# Mutating a minibinder against a response regulatory domain-containing protein

The target is a response regulatory domain-containing protein from Alphaproteobacteria.

Target sequence: MASQTLQGCRILIVEDEFLLADDLAHVLDDAGATVLGPVPSVRDALELIAGEKAIDFAVLEVNLHGDMVFPVADALVARSVPFVFATGYDEWSLPERFFTVPRLEKPFRPERLSSKLEPLISCGAQQHH

Starting binder: PGYYENEPDPDRAMLARIRRLVEDLVERAAASGSEELARRAEEIQREVDAVMRPIAAEIRRRQ

Backbone model:
Amino acid sequence: MASQTLQGCRILIVEDEFLLADDLAHVLDDAGATVLGPVPSVRDALELIAGEKAIDFAVLEVNLHGDMVFPVADALVARSVPFVFATGYDEWSLPERFFTVPRLEKPFRPERLSSKLEPLISCGAQQHH
Amino acid sequence: PGYYENEPDPDRAMLARIRRLVEDLVERAAASGSEELARRAEEIQREVDAVMRPIAAEIRRRQ
């Protein structure tokens, strides 16, 4: 059976580092997801969110070359879109409003991303238009 | 991160090398004590990421 555990999921990736962004997009695509982005900045992410009718989940890098991703997280909360933060070794304290948001600690193996997301996502075979 | 240190594919090894060089530039500039140099290094990192993003995708697509 093919590894299509995220089939039908529309997943936003906000990641500024070019190689990791490509690897994450590939892994989610191989798991059957529709990848939105990856986008490298708060501005690009907000534009994408404004233009997309259906976003099922998001993976957010916290520090995008000095710009914190929190405005993007706020936009996703406003649309009831669940998400996780991808955080580095020297992470910042998150604002209190995001205390319950799951964190993926970097470095992680990109090929394991789909299995890390499965328990957090409920879209499965669902489709959105 | 060390995930890319032993990439066996030559094209991806080149991408990983570029990533490491840019990270080293930013780290050295930050350690220099010059805020101007640190800021300029981060600007270069953003530019490299922007240029390399479509290239990494193209390399993967050809495989």

Every structure and outcome here comes from a computational prediction, not from an experiment.

## p.Leu15Asp

With the starting binder as the reference, p.Leu15Asp is predicted to destabilize the complex severely. Leu15, in the binder's first helix, rests against target Phe18 and Leu19. The mutant cannot be placed reliably, probably because burying a charge against these hydrophobic side chains is costly.

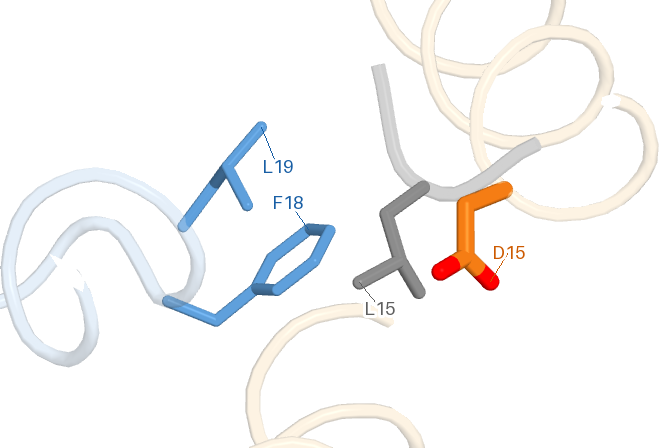
p.Leu15Asp overlaid on the reference pose near target Phe18 and Leu19, with the old side chain gray, the new one orange and target residues blue. Throughout, dashed lines are the polar contacts of just the one model drawn; the description keeps to bonds found in a majority of the models.

## p.Ala57Glu

In the second helix, p.Ala57Glu comes out far behind in the prediction. Binder Ala57 only grazes target Asp22, and the mutant has no dependable binding geometry. A longer, acidic side chain plausibly crowds and repels that aspartate.

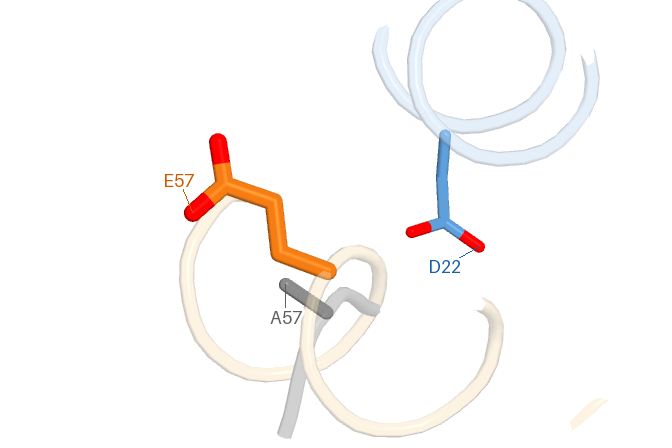
p.Ala57Glu overlaid on the reference pose beside target Asp22.

## p.Met52His

The mutation p.Met52His is expected to hurt badly. Met52, in the binder's second helix, lies against target Phe18. The mutant's placement is uncertain, but a rigid, polar histidine seems a poor substitute for a nonpolar chain beside this ring.

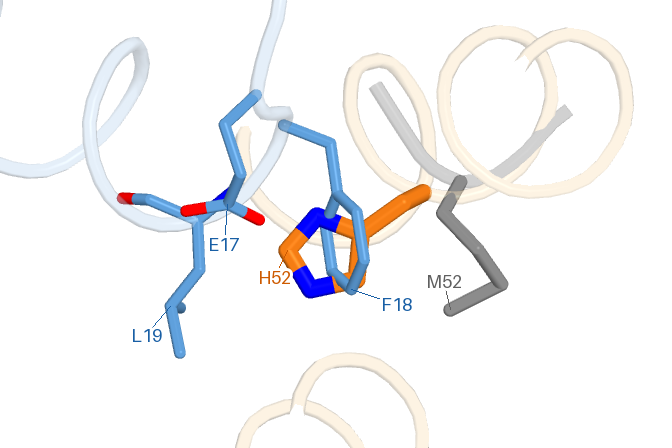
p.Met52His overlaid on the reference pose near target Glu17, Phe18 and Leu19.

## p.Arg19Asp

In the first helix, p.Arg19Asp is predicted to stabilize the complex greatly. Binder Arg19 touches target Phe18 and forms a salt bridge with target Glu17. Aspartate gives up the bridge but stays against Phe18 and hydrogen bonds to its backbone, a role that suits a short carboxylate near the start of a helix.

The pose also shifts. Binder Tyr3, Tyr4 and Arg12 gain contacts with target Glu17, Leu20 and Leu19, respectively, while binder Asp49 loses its own bond to the Phe18 backbone. The gain may reflect this whole rearrangement. This mutant becomes the reference.

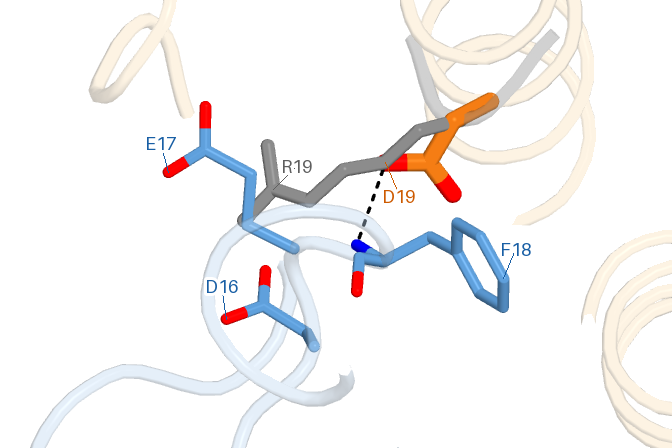
p.Arg19Asp near target Asp16, Glu17 and Phe18, with the old binder overlaid on the new pose.

## p.Glu7Arg

Against the new reference, p.Glu7Arg is predicted to weaken binding. Neither residue at this binder loop position contacts the target steadily. The harm may be indirect, since binder Tyr4 loses its hold on target Leu19, Leu20 and Asp23.

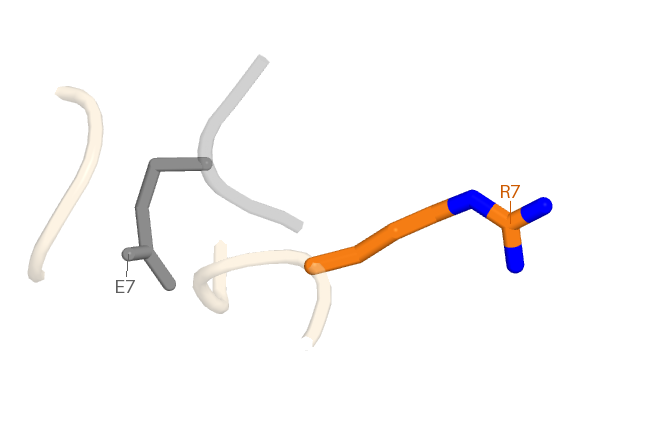
p.Glu7Arg with the old binder overlaid on the new pose and no target residue close enough to draw.

## p.Tyr3Arg

The loop mutation p.Tyr3Arg comes out about level in the prediction. Binder Tyr3 touches target Leu20 and Pro110 and makes backbone-mediated hydrogen bonds with Glu17 and Phe108. Arginine instead forms a salt bridge with Glu17, which may offset the losses. The reference keeps tyrosine.

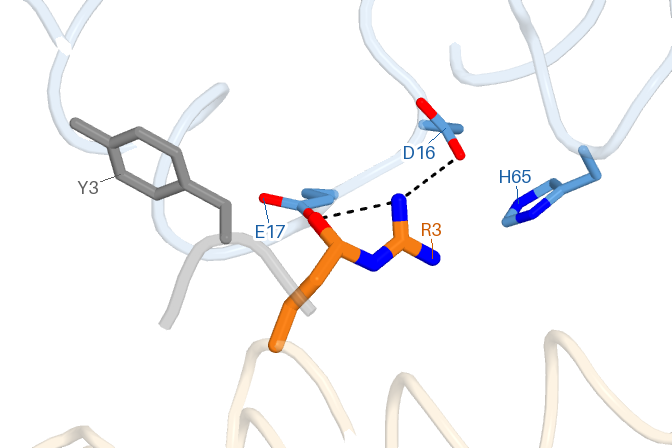
p.Tyr3Arg near target Asp16, Glu17 and His65, with the old binder overlaid on the new pose.

## p.Asp49Trp

In the second helix, p.Asp49Trp is predicted to strengthen binding. In the reference, binder Asp49 touches only target Phe18. Tryptophan spreads across target Asp16, Glu17, Phe18, Ala21, Pro38 and Pro40, and binder Leu15 regains a contact with Phe18 lost in the earlier shift.

The broad indole ring probably covers surface that aspartate cannot reach, and removing a negative charge near acidic target residues may also help. This mutant, carrying Asp19 and Trp49, becomes the reference.

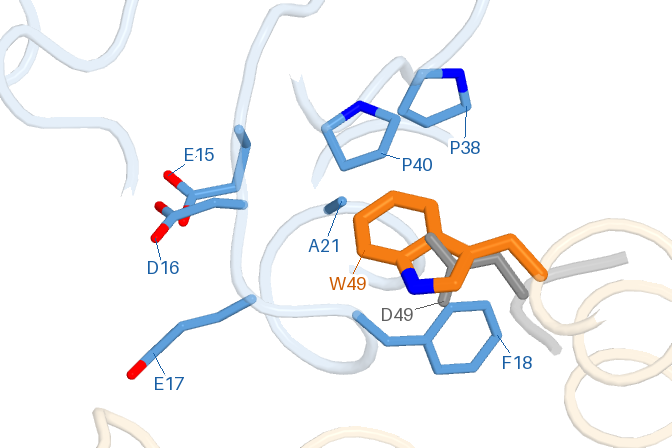
p.Asp49Trp among target Asp16, Glu17, Phe18, Ala21, Pro38 and Pro40.

## p.Tyr4Phe

With p.Tyr4Phe, predicted binding is essentially unchanged. Binder Tyr4 lies against target Leu19 and Leu20 and hydrogen bonds to Asp23. Phenylalanine, lacking the hydroxyl, meets target Glu17 instead, and neighboring binder Tyr3 loses contacts too. The contacts do not explain why this costs so little, and the reference stands.

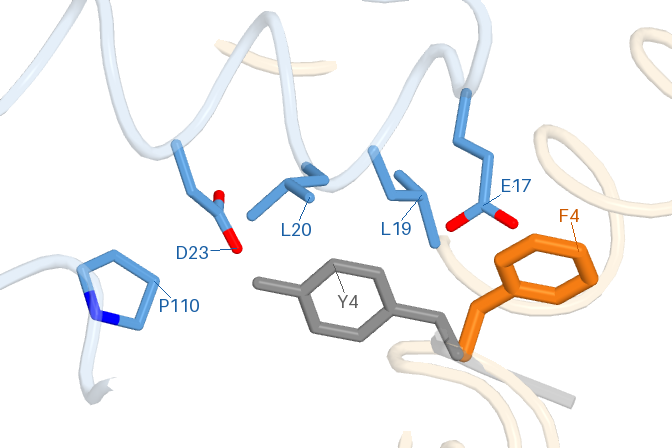
p.Tyr4Phe with target Glu17, Leu19, Leu20 and Asp23.

## p.Glu35Gln

In the second helix, p.Glu35Gln is expected neither to help nor to hurt. Binder Glu35 forms a salt bridge with target Arg43, whereas neutral glutamine finds no lasting partner. The bridge appears dispensable, perhaps because water competes for both charges.

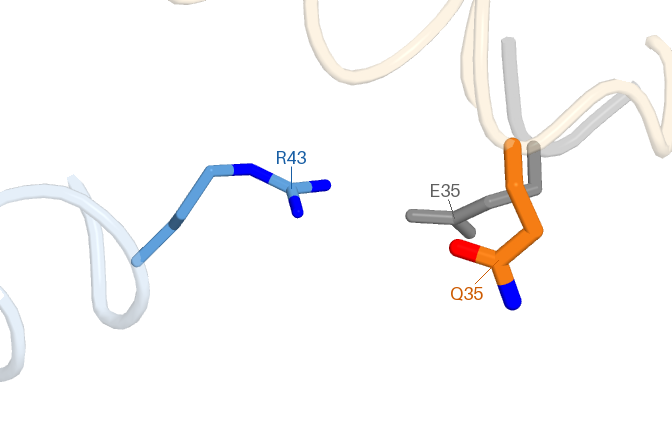
p.Glu35Gln beside target Arg43.

## p.Arg53Lys

The mutation p.Arg53Lys roughly ties with the reference in the prediction. Arg53, in the binder's second helix, hydrogen bonds to the backbone of target Pro38, while the shorter lysine only brushes target Phe18, Asp22 and Gly37. A new bond from binder Gln45 to target His65 may compensate.

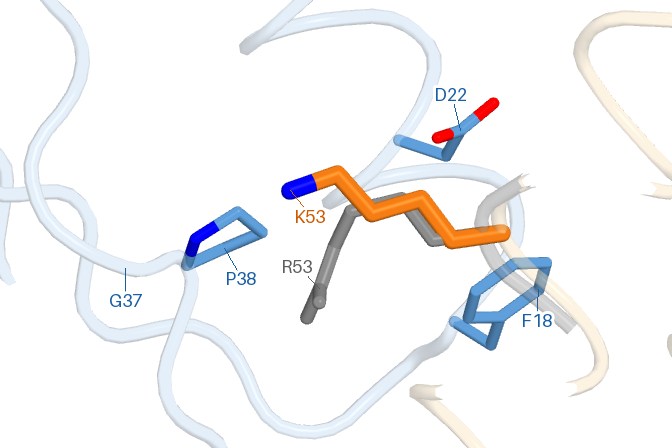
p.Arg53Lys with target Phe18, Asp22, Gly37 and Pro38.

## p.Arg53Glu

Reversing the charge with p.Arg53Glu also leaves predicted stability about the same. Glutamate loses the bond to target Pro38 and just skims Phe18 and Asp22. Together with the lysine result, this suggests that neither the bond nor the charge matters much here. Arg53 stays in the binder.

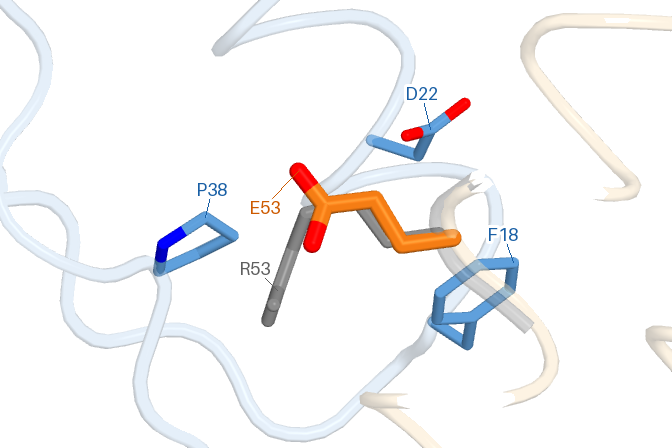
p.Arg53Glu with target Phe18, Asp22 and Pro38.

## p.Glu42Leu

The second-helix mutation p.Glu42Leu is predicted to be neutral. Binder Glu42 pairs with the charge of target Arg43, and leucine leans against that same residue. Either nonpolar contact makes up for the salt bridge, or the bridge contributes little.

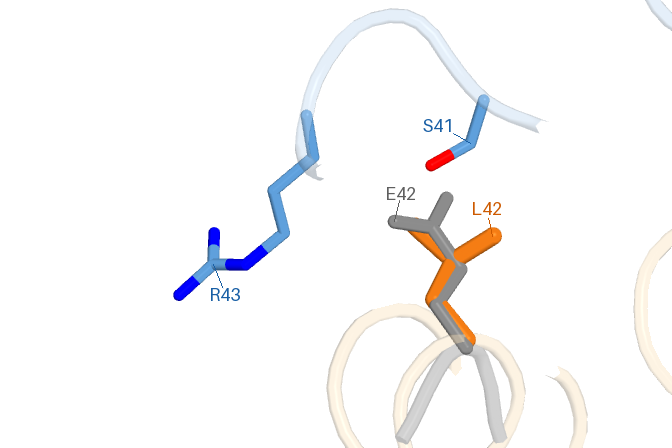
p.Glu42Leu near target Ser41 and Arg43.

## p.Arg12Tyr

In the first helix, p.Arg12Tyr is predicted to destabilize the complex. Binder Arg12 lies along target Leu19 and forms a salt bridge with Asp23. Tyrosine keeps only the Leu19 contact, and binder Tyr3 lets go of target Lys106, Pro107 and Phe108. The lost charge pairing and the loosened loop may both contribute.

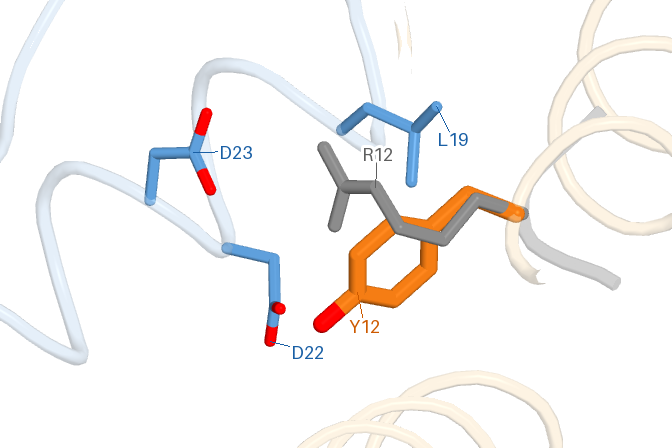
p.Arg12Tyr with target Leu19, Asp22 and Asp23.

## p.Met52Ile

The mutation p.Met52Ile comes out even in the prediction. Like methionine, isoleucine sits against target Phe18, although binder Leu15 slips away from target Phe18 and Leu19. Given how histidine fares in the starting binder, nonpolar character seems to matter more here than exact shape. Methionine is retained.

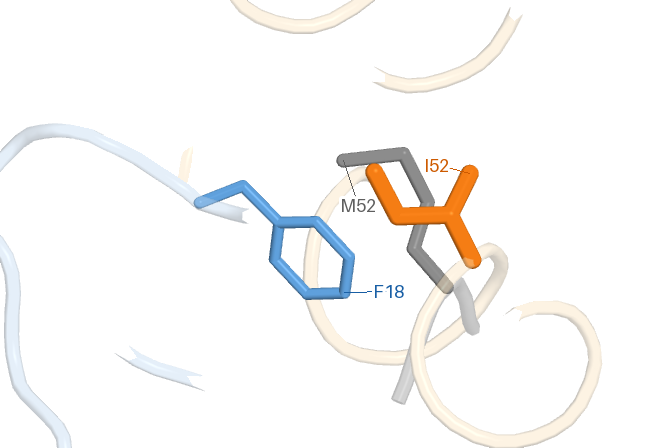
p.Met52Ile beside target Phe18.

## p.Tyr3Ser

Shrinking a loop residue with p.Tyr3Ser is expected to make little difference. In this reference, binder Tyr3 touches target Leu20, Lys106 and Pro107 and hydrogen bonds with Glu17 and Phe108. Serine retains only a faint contact with Glu17, so the tyrosine's interactions apparently add little.

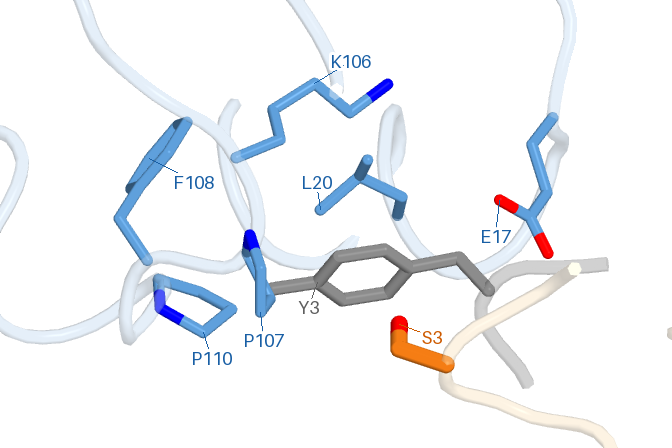
p.Tyr3Ser with target Glu17, Leu20, Lys106, Pro107 and Phe108.

## p.Trp49Lys

The mutation p.Trp49Lys is predicted to weaken binding sharply. Binder Trp49 covers the patch around target Phe18, Pro38 and Pro40, but lysine makes no persistent contact, even with acidic residues nearby. Binder Glu23 also loses its hydrogen bond to target His65. As with aspartate, a charged side chain seems unable to match the broad ring.

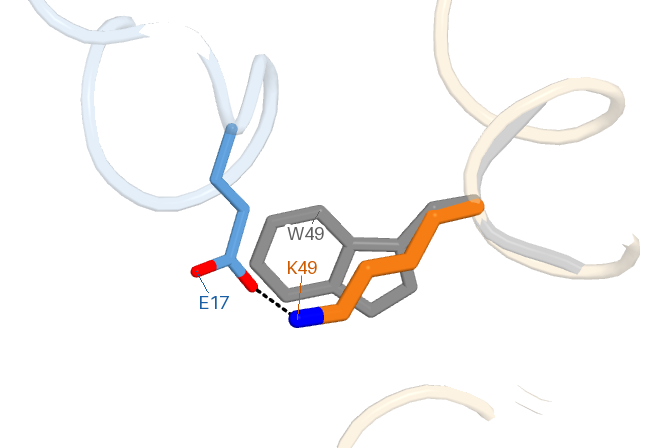
p.Trp49Lys near target Glu17, with the old binder overlaid on the new pose.

## p.Ala56Arg

In the second helix, p.Ala56Arg comes out behind in the prediction. Binder Ala56 sits against target Phe18. Arginine keeps that contact, reaches target Asp22 and forms a salt bridge with Asp23. However, binder Arg12 and Ala16 lose target Leu19, and binder Leu15 loses Phe18. The added bulk may push the first helix off the hydrophobic patch.

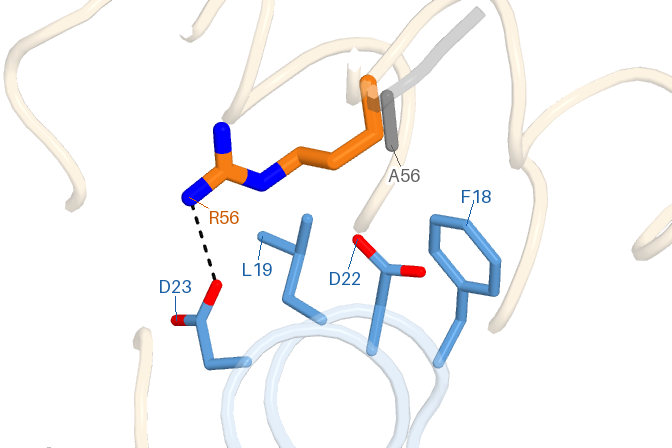
p.Ala56Arg with target Phe18, Leu19, Asp22 and Asp23.

## p.Tyr3Arg alongside Trp49

Made in the reference that carries Trp49, p.Tyr3Arg again leaves predicted binding about where it is. The tyrosine's contacts around target Leu20 and Pro107 disappear, and this time arginine has no steady partner. Binder position 3 therefore seems tolerant even without a compensating salt bridge.

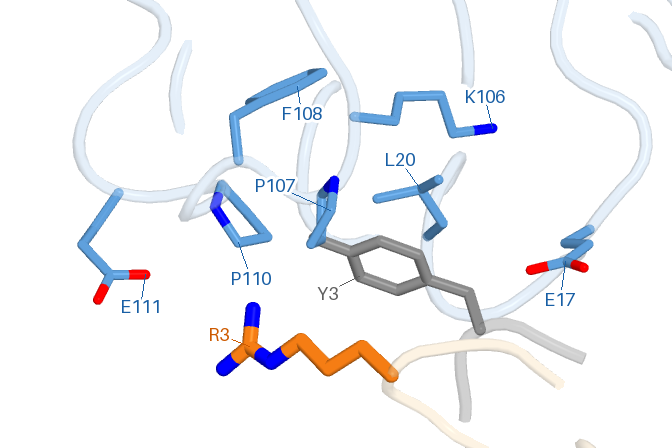
p.Tyr3Arg with target Glu17, Leu20, Lys106, Pro107 and Phe108.

## The final design: p.Arg19Asp with p.Asp49Trp

The best design in the series carries p.Arg19Asp and p.Asp49Trp. It comes out far ahead of the starting binder in the prediction, with a confidently modelled interface.

Final binder: PGYYENEPDPDRAMLARIDRLVEDLVERAAASGSEELARRAEEIQREVWAVMRPIAAEIRRRQ

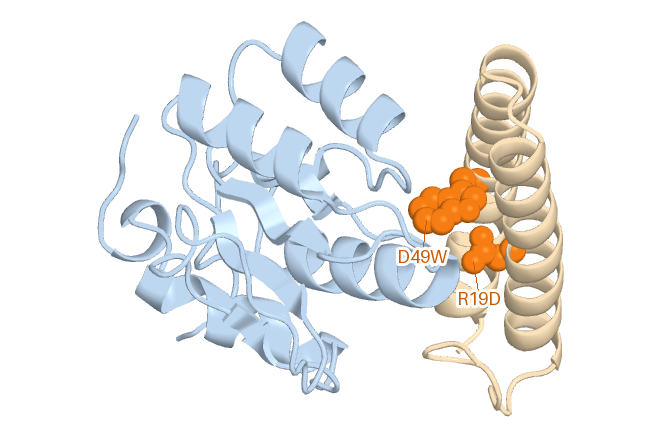
The final complex, with the target pale blue, the binder pale orange and the side chains from p.Arg19Asp and p.Asp49Trp as orange spheres.

## What this target wants from a binder

The predictions favor a binder built around target Phe18 and Leu19. On the binder, that means a broad aromatic side chain at position 49, nonpolar ones at 15 and 52, and a short hydrogen bond acceptor at 19 to meet the Phe18 backbone. Arginine at 12 suits the spot where target Leu19 meets Asp23.

Binder positions 3, 4, 35, 42 and 53 tolerate the substitutions tried, so a visible contact is not necessarily an important one. The predictions favor keeping alanine at 56 and 57, where long, charged replacements fare worse. They also argue against arginine at 7, aspartate at 15, histidine at 52 and a charged side chain at 49.